Student: An arginine sits between two valines on a strand of this target, a MarR-family transcriptional regulator from Catenulispora. What suits such a site?

Target: MGVDQNPAAVGELFETVTVLMMRHVPAPDGLSLTAAATLSSLRRRGPQRITSLAVSQGVTQPSMTQLLRRLEDAGLVVRVADPTDGRVVLVELTAAGEETLRTRWNTRLAHLDKVLETLTAEERATLQRAAEQALPVAQKLVNSLAARY

Starting antibody Fv, numbered sequentially along each chain: VH: EVQLQESGPSLVKPSQTLSLTCSVTGDSVTRQAWSWIRKFPGNKLEYMGYITNKGRTYYHPSLKSRISITRDTSKNQYYLQLNSVTTEDTATYYCARYNLIYWGQGTSVTVSS VL: DIVLTQSPATLSVTPGDSVSLSCRASQSVDEDLHWYQQKSHESPRLLIKYADERMSGIPSRFSGSGSGTDFTLSINSVETEDFGMYFCQQSEEISLTFGGGTKLEIK

Predicted complex (target, then binder):
């Protein structure tokens, strides 16, 4: 019922999926989790200040600065002026950075498809329907938490 | 490996427009941001500006009334235009990737009557 | 614009000498200060990024230090290939600026 607001089932699902993705759907290319998350945030939300990225990614500003220097050296991000205040510097994803995220995602999907081969057709269909129902809610949650800053 | 090569005239008359081309190999003009820098006689370097993969530009304030940086993705080239040149624009002009790791060889431009 | 002042303007040395080149910024640039070498008829070559990070392939005799407004490039035991111009460059602002350069020349 609506009174069945126990978070345990959602928590167990999230932990199980996280373990699955980390252990059996590997990241392909030497990007750290923080680097990939930073690039993904820039893709979703556009140009951001270093301080905002540090807060939203849960790392110190010196750590984010070092990460962004590496991403910039690799050509995955650039610094641009804020159009409303030319003295404010924002970090922006390059097309190379977008391509890196796309390649990473496609590689992970290929690995996931192999993992899912152990399921029956009905089990895969059940997982597909559950994913279609849950994804908009999960995205809304992620977006609302990032936007608090 | 990324390589950049400048091309254009070596002599331009005062009041004319200086137009230079940077040809890029080993990377795509649309994947990165790209800069122009110049070195005056006497070894003073000046950062002129850049263009990003999304076409956003930055121009040094002293040049912004006269400078234009553009690109042609089909040719994998980007361009510098500097209007209304004077003898003070005599310099060696370099193209470079935005982060200034990769530079062209430079092209010498003299502004003289 | 952030003004970078390099000193000395010229440094005359014998191969084997150790030298230090100074770059002072008109305001803090944190660690966003980079060092380039330019030999005659060549384009600038990045030696040190972010004050102290030596680029791949740069000999260990080159080192950088400093933060904020005062920066130093050190060359331990200068070799004949090291003569040329040295520039500092800041990237704290997107309006990038360079120092006036130090000429390292043979005595």
């Amino acid at each position: 019922m609506g009174v069945d607001q126990n978070p345990a089932a959602v928590g167990e699902l999230f932990e199980t999926v996280t373990v699955l993705m980390m252990r059996h759907v590997p990241a392909p290319d030497g990007l750290s989790l923080t680097a990939a998350a930073t690039l993904s945030s820039l893709r979703r939300r556009g140009p951001q200040r270093i301080t905002s990225l540090a807060v939203s990614q849960g790392v110190t500003q010196p750590s984010m600065t070092q990460l962004l220097r590496r991403l910039e050296d690799a050509g995955l991000v650039v610094r641009v002026a804020d159009p409303t205040d030319g003295r404010v510097v924002l970090v922006e994803l390059t097309a190379a950075g977008e391509e890196t995220l796309r390649t990473r995602w496609n590689t992970r999907l290929a690995h996931l498809d192999k993992v899912l081969e152990t399921l029956t057709a009905e089990e895969r269909a059940t997982l597909q329907r559950a994913a279609e129902q849950a994804l908009p809610v999960a995205q809304k949650l992620v977006n609302s938490l990032a936007a608090r800053y | 490996e990324v390589q950049l090569q400048e091309s254009g005239p070596s002599l331009v008359k005062p009041s004319q427009t200086l137009s230079l081309t940077c040809s890029v190999t080993g990377d795509s003009v649309t994947r990165q941001a790209w800069s122009w820098i110049r070195k005056f006689p006497g070894n003073k370097l000046e950062y002129m500006g850049y263009i990003t993969n999304k076409g956003r530009t930055y121009y040094h304030p002293s040049l912004k009334s006269r400078i234009s940086i553009t690109r042609d993705t089909s040719k994998n080239q980007y361009y510098l235009q500097l209007n209304s040149v004077t003898t003070e624009d005599t310099a060696t002009y370099y193209c470079a990737r935005y982060n200034l790791i990769y530079w062209g060889q430079g092209t010498s431009v003299t502004v003289s009557s | 614009d952030i003004v970078l002042t390099q000193s000395p303007a010229t440094l005359s040395v014998t191969p084997g000498d150790s030298v230090s080149l100074s770059c002072r910024a008109s305001q803090s640039v944190d660690e966003d200060l980079h060092w380039y070498q330019q030999k005659s008829h060549e384009s600038p070559r990045l030696l040190i990024k972010y004050a102290d990070e030596r680029m791949s392939g740069i000999p260990s005799r080159f080192s950088g230090s400093g933060s904020g407004t005062d920066f130093t490039l050190s060359i331990n035991s200068v070799e004949t290939e090291d003569f040329g111009m040295y520039f500092c460059q800041q990237s704290e602002e997107i309006s990038l600026t360079f120092g006036g350069g130090t000429k390292l020349e043979i005595k």

Tutor: We can follow the replacements, judging each trial against the incumbent, the best design so far. Every structure is computed, and every effect comes from comparing predicted interfaces rather than from measurement.

Student: The first trial is heavy-chain Y98D, in CDR-H3. What does the tyrosine touch?

Tutor: The starting design has no reliable pose, so we cannot say. Predicted affinity is lower with aspartate. This variant has no reliable pose either, leaving no contacts to explain the result.

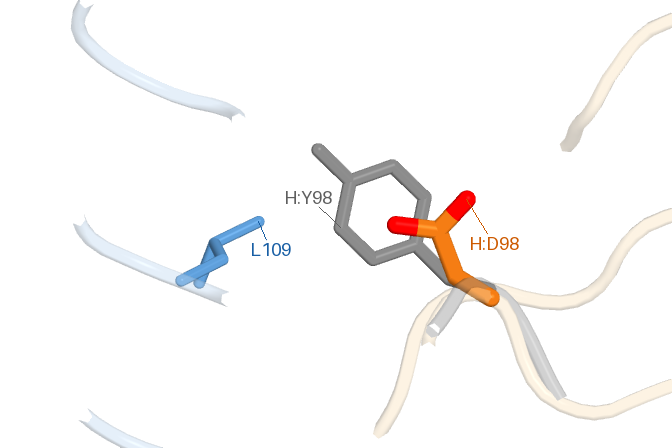
Heavy-chain Y98D near target L109, with the old binder laid onto the new pose, the old side chain gray, the new orange and target residues blue. Here and below, any dashes link polar atoms that lie close in one sampled model; the discussion ignores those that don't recur across predictions.

Student: And light-chain L96M, in CDR-L3, where the leucine's contacts are also unknown?

Tutor: It is expected to enhance affinity, and M96 is carried forward. A pose emerges in which methionine just grazes target R79. Its flexibility may help the loop fit, but so faint a contact explains little.

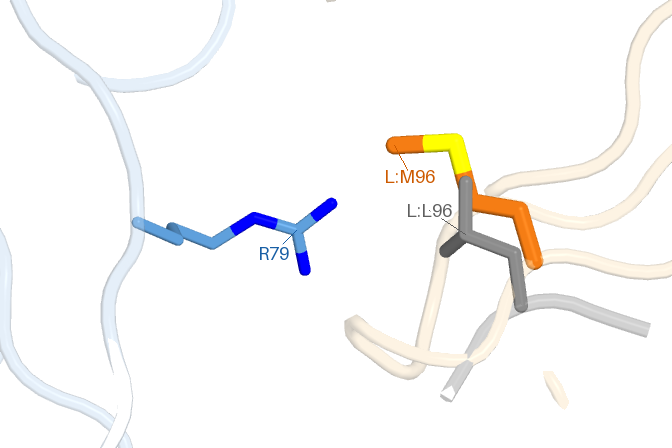
Light-chain L96M beside target R79.

Student: What about light-chain Y50S with S91F? Y50 lies against target R69 and D73 and hydrogen-bonds to D73, while the S91 backbone bonds to target R79.

Tutor: Predicted affinity decreases sharply, and no dependable pose remains. Serine probably cannot replace the ring's packing, and phenylalanine may crowd CDR-L3, but either could be responsible.

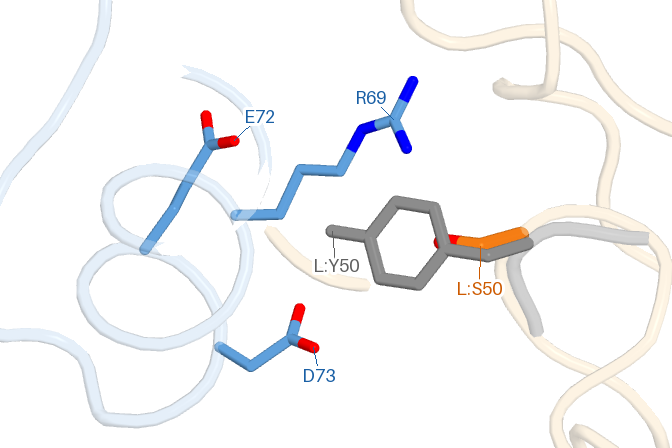
Light-chain Y50S, laid onto the earlier pose, with target R69, E72 and D73.

Student: Next come heavy-chain R56Y and Y98K. R56 forms a salt bridge with target E92. Y98 packs against target E72 and V78, hydrogen-bonding to E72 and the R79 backbone.

Tutor: By the model, this variant is far less likely to bind, and its placement is uncertain. Losing a charge pair could matter, as could losing a ring that both packs and bonds.

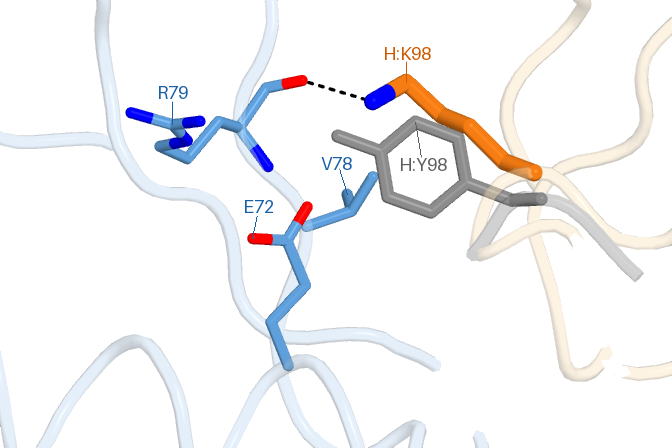
Heavy-chain Y98K with target E72, V78 and R79.

Student: Heavy-chain A33, in CDR-H1, only brushes target V78. How does A33K fare?

Tutor: It is predicted to destabilize the complex greatly. No convincing pose appears, so I can only infer that a long, charged side chain fits poorly beside that valine.

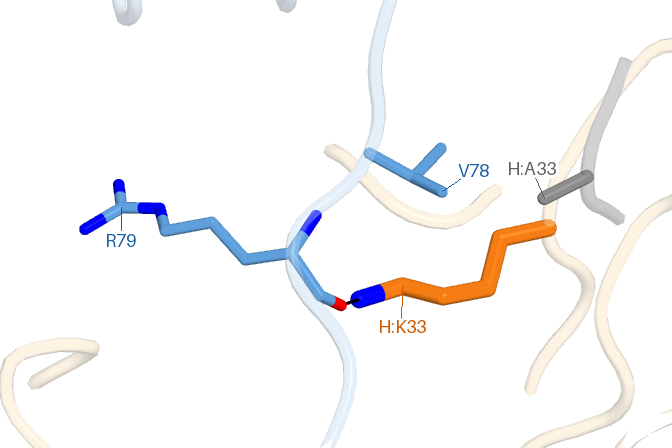
Heavy-chain A33K with target V78 and R79.

Student: Consider heavy-chain Y50W with R97L. Y50 hydrogen-bonds to the target's R79 backbone, and R97 to its D73 backbone.

Tutor: Predicted affinity is much lower, with no trustworthy pose. Tryptophan is bulkier and lacks the hydroxyl, and leucine's side chain cannot hydrogen-bond. The trial does not separate these costs.

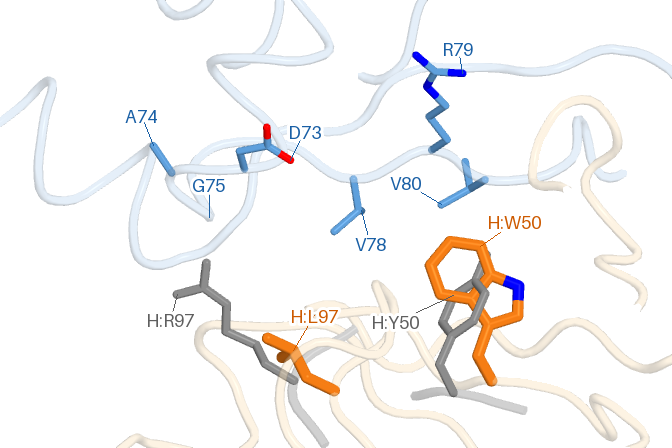
Heavy-chain Y50W and R97L with target D73, A74, G75, V78, R79 and V80.

Student: Back at the alanine that brushes target V78, what does heavy-chain A33Y do?

Tutor: It is expected to reduce affinity severely, and the pose again becomes uncertain. Lysine and tyrosine differ in chemistry but are both large, which suggests there is little room here.

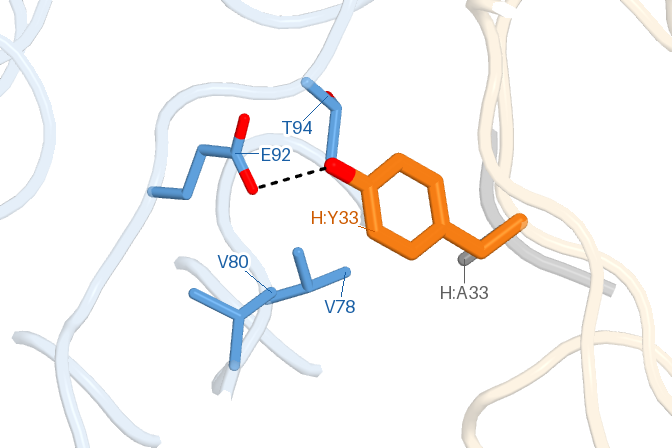
Heavy-chain A33Y with target V78, V80, E92 and T94.

Student: Now heavy-chain N99Q with light-chain I94L. N99 hydrogen-bonds to the target's D73 backbone, and I94 rests against target R79, V80, A81 and V89.

Tutor: Predicted affinity increases, and both join the incumbent. Q99 bonds to the target's E72 backbone and packs against D73, while L94 keeps the same partners. Heavy-chain R97 and I101 lose their contacts with D73. Glutamine's reach or leucine's shape may improve the fit, but neither is tested alone.

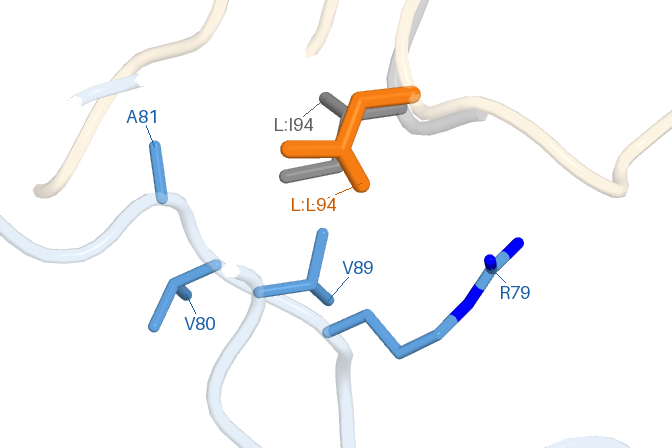
Light-chain I94L with target R79, V80, A81 and V89.

Student: What if heavy-chain Q99D replaces that glutamine at target E72 and D73, together with light-chain E93S, where the glutamate has no lasting target contact?

Tutor: The pair is predicted to destabilize the complex substantially, leaving no reliable pose. Aspartate would bring negative charge near acidic target residues and could not donate the same hydrogen bond. That is a plausible cause, though E93S may contribute.

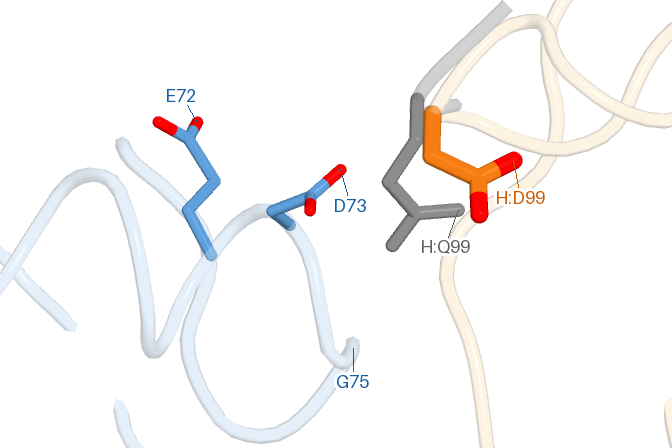
Heavy-chain Q99D with target E72, D73 and G75.

Student: And heavy-chain Y98P with light-chain D32Q? Y98 still contacts target E72, V78 and R79, and D32 forms a salt bridge with target R69.

Tutor: Binding is far less likely, by the model, and no clear pose survives. Proline removes the aromatic ring and may distort CDR-H3, while glutamine gives up the charge facing R69. Either or both could account for it.

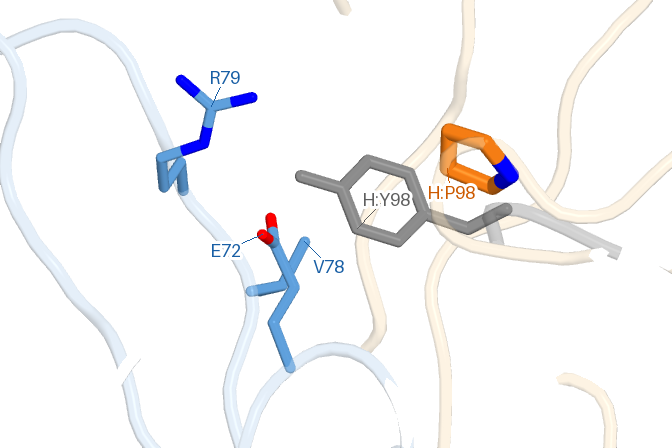
Heavy-chain Y98P, laid onto the earlier pose, with target E72, V78 and R79.

Student: Heavy-chain N53, in CDR-H2, sits against target T94 and A95. What happens with N53D?

Tutor: This is predicted to stabilize the complex, so D53 is kept. It retains the packing and adds a hydrogen bond to the target's A95 backbone, while heavy-chain K54 gains one to the L93 backbone. Heavy-chain Q32 loses contact with target G75, and light-chain Y50 loses a bond to the R69 backbone. A95 begins a helix, where free backbone NH groups probably welcome a short carboxylate.

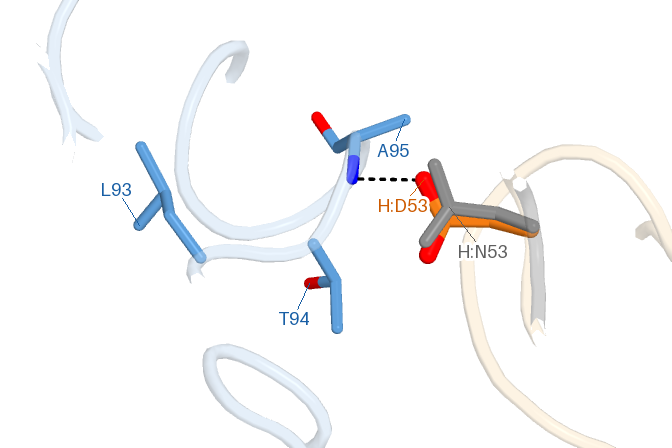
Heavy-chain N53D with target L93, T94 and A95.

Student: Then heavy-chain Y50D with D53Y? Y50 bonds to the target's R79 backbone, and D53 has those contacts with T94 and A95.

Tutor: Predicted affinity decreases steeply, and the model cannot place the variant with confidence. Aspartate may be too short to reach the strand, and tyrosine too bulky for the helix end. Their separate effects are unknown.

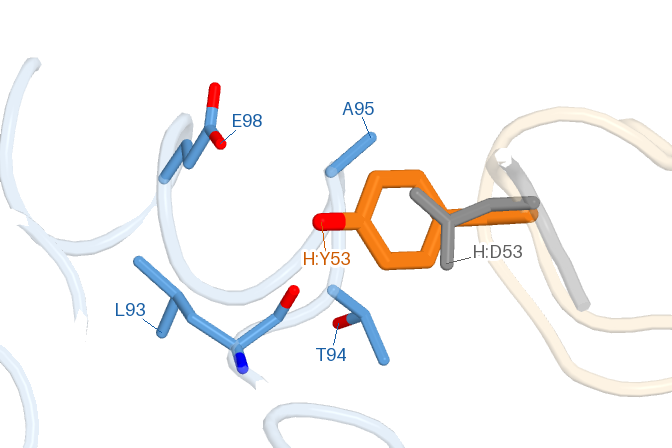
Heavy-chain D53Y, laid onto the earlier pose, with target L93, T94, A95 and E98.

Student: Heavy-chain K54 has that bond to the target's L93 backbone and a salt bridge with E98. What about K54N?

Tutor: The replacement is expected to reduce affinity. Asparagine trades those contacts for a hydrogen bond to target E92, and heavy-chain D53 now lies near E92's like charge. Lysine's positive charge probably helps the loop tolerate this acidic patch.

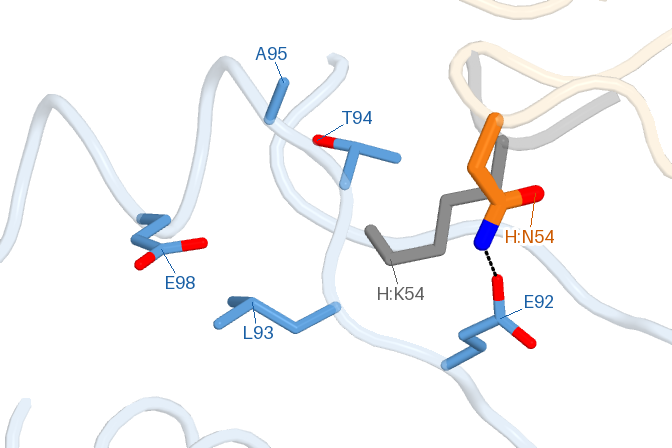
Heavy-chain K54N with target E92, L93, T94, A95 and E98.

Student: How about heavy-chain Y98V, replacing the tyrosine that spans target E72, V78 and R79?

Tutor: Predicted affinity is lower. Valine makes no lasting target contact, although heavy-chain Q32 regains its packing against target G75. Aspartate, lysine, proline and valine all lack tyrosine's hydroxyl-tipped ring, which may explain why no variant carrying them prevails.

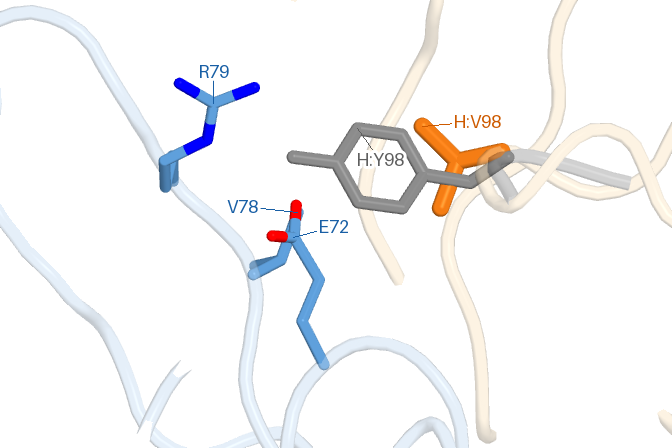
Heavy-chain Y98V with target E72, V78 and R79.

Student: Which design is best overall?

Tutor: The one with heavy-chain N53D and N99Q plus light-chain I94L and L96M. Its predicted affinity is far higher than the starting design's, though the modelled interface is only moderately confident.

Final design: VH: EVQLQESGPSLVKPSQTLSLTCSVTGDSVTRQAWSWIRKFPGNKLEYMGYITDKGRTYYHPSLKSRISITRDTSKNQYYLQLNSVTTEDTATYYCARYQLIYWGQGTSVTVSS VL: DIVLTQSPATLSVTPGDSVSLSCRASQSVDEDLHWYQQKSHESPRLLIKYADERMSGIPSRFSGSGSGTDFTLSINSVETEDFGMYFCQQSEELSMTFGGGTKLEIK

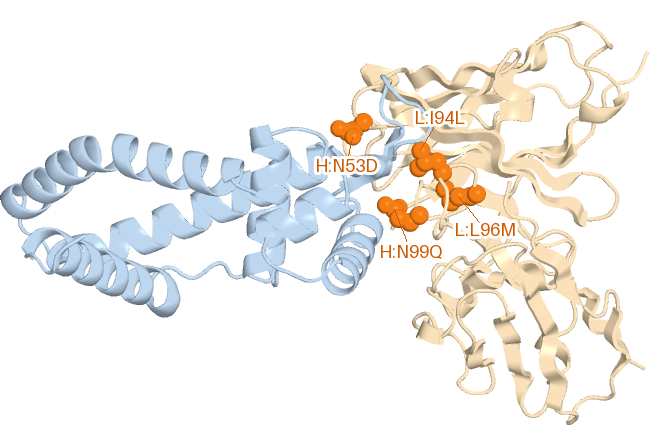
The final complex, with the target pale blue, the binder pale orange and side chains that differ from the start as orange spheres.

Student: So what does this target want?

Tutor: The predictions favor hydrogen bonding around target R79, from tyrosines at heavy-chain 50 and 98 and the backbone of light-chain S91 and E92. They favor leucine at light-chain 94 against the same strand, with methionine at 96 nearby. Heavy-chain 53 suits a short acid at the helix beginning with target A95, and heavy-chain 99 a neutral amide beside target E72 and D73.

Around these, the favored design pairs opposite charges, though most pairs are not tested alone. Heavy-chain R31, K54 and R56 meet target E99, E98 and E92, respectively. Light-chain D30, E31 and D32 surround target R69, light-chain E53 meets R70, and light-chain K49 and Y50 hold D73.

The predictions argue against bulk at heavy-chain 33, removing the positive charge at heavy-chain 54, and replacing heavy-chain Y98. On the weaker evidence of paired replacements, they also discourage an acid at heavy-chain 99, a large ring at heavy-chain 53, and giving up Y50 in either chain.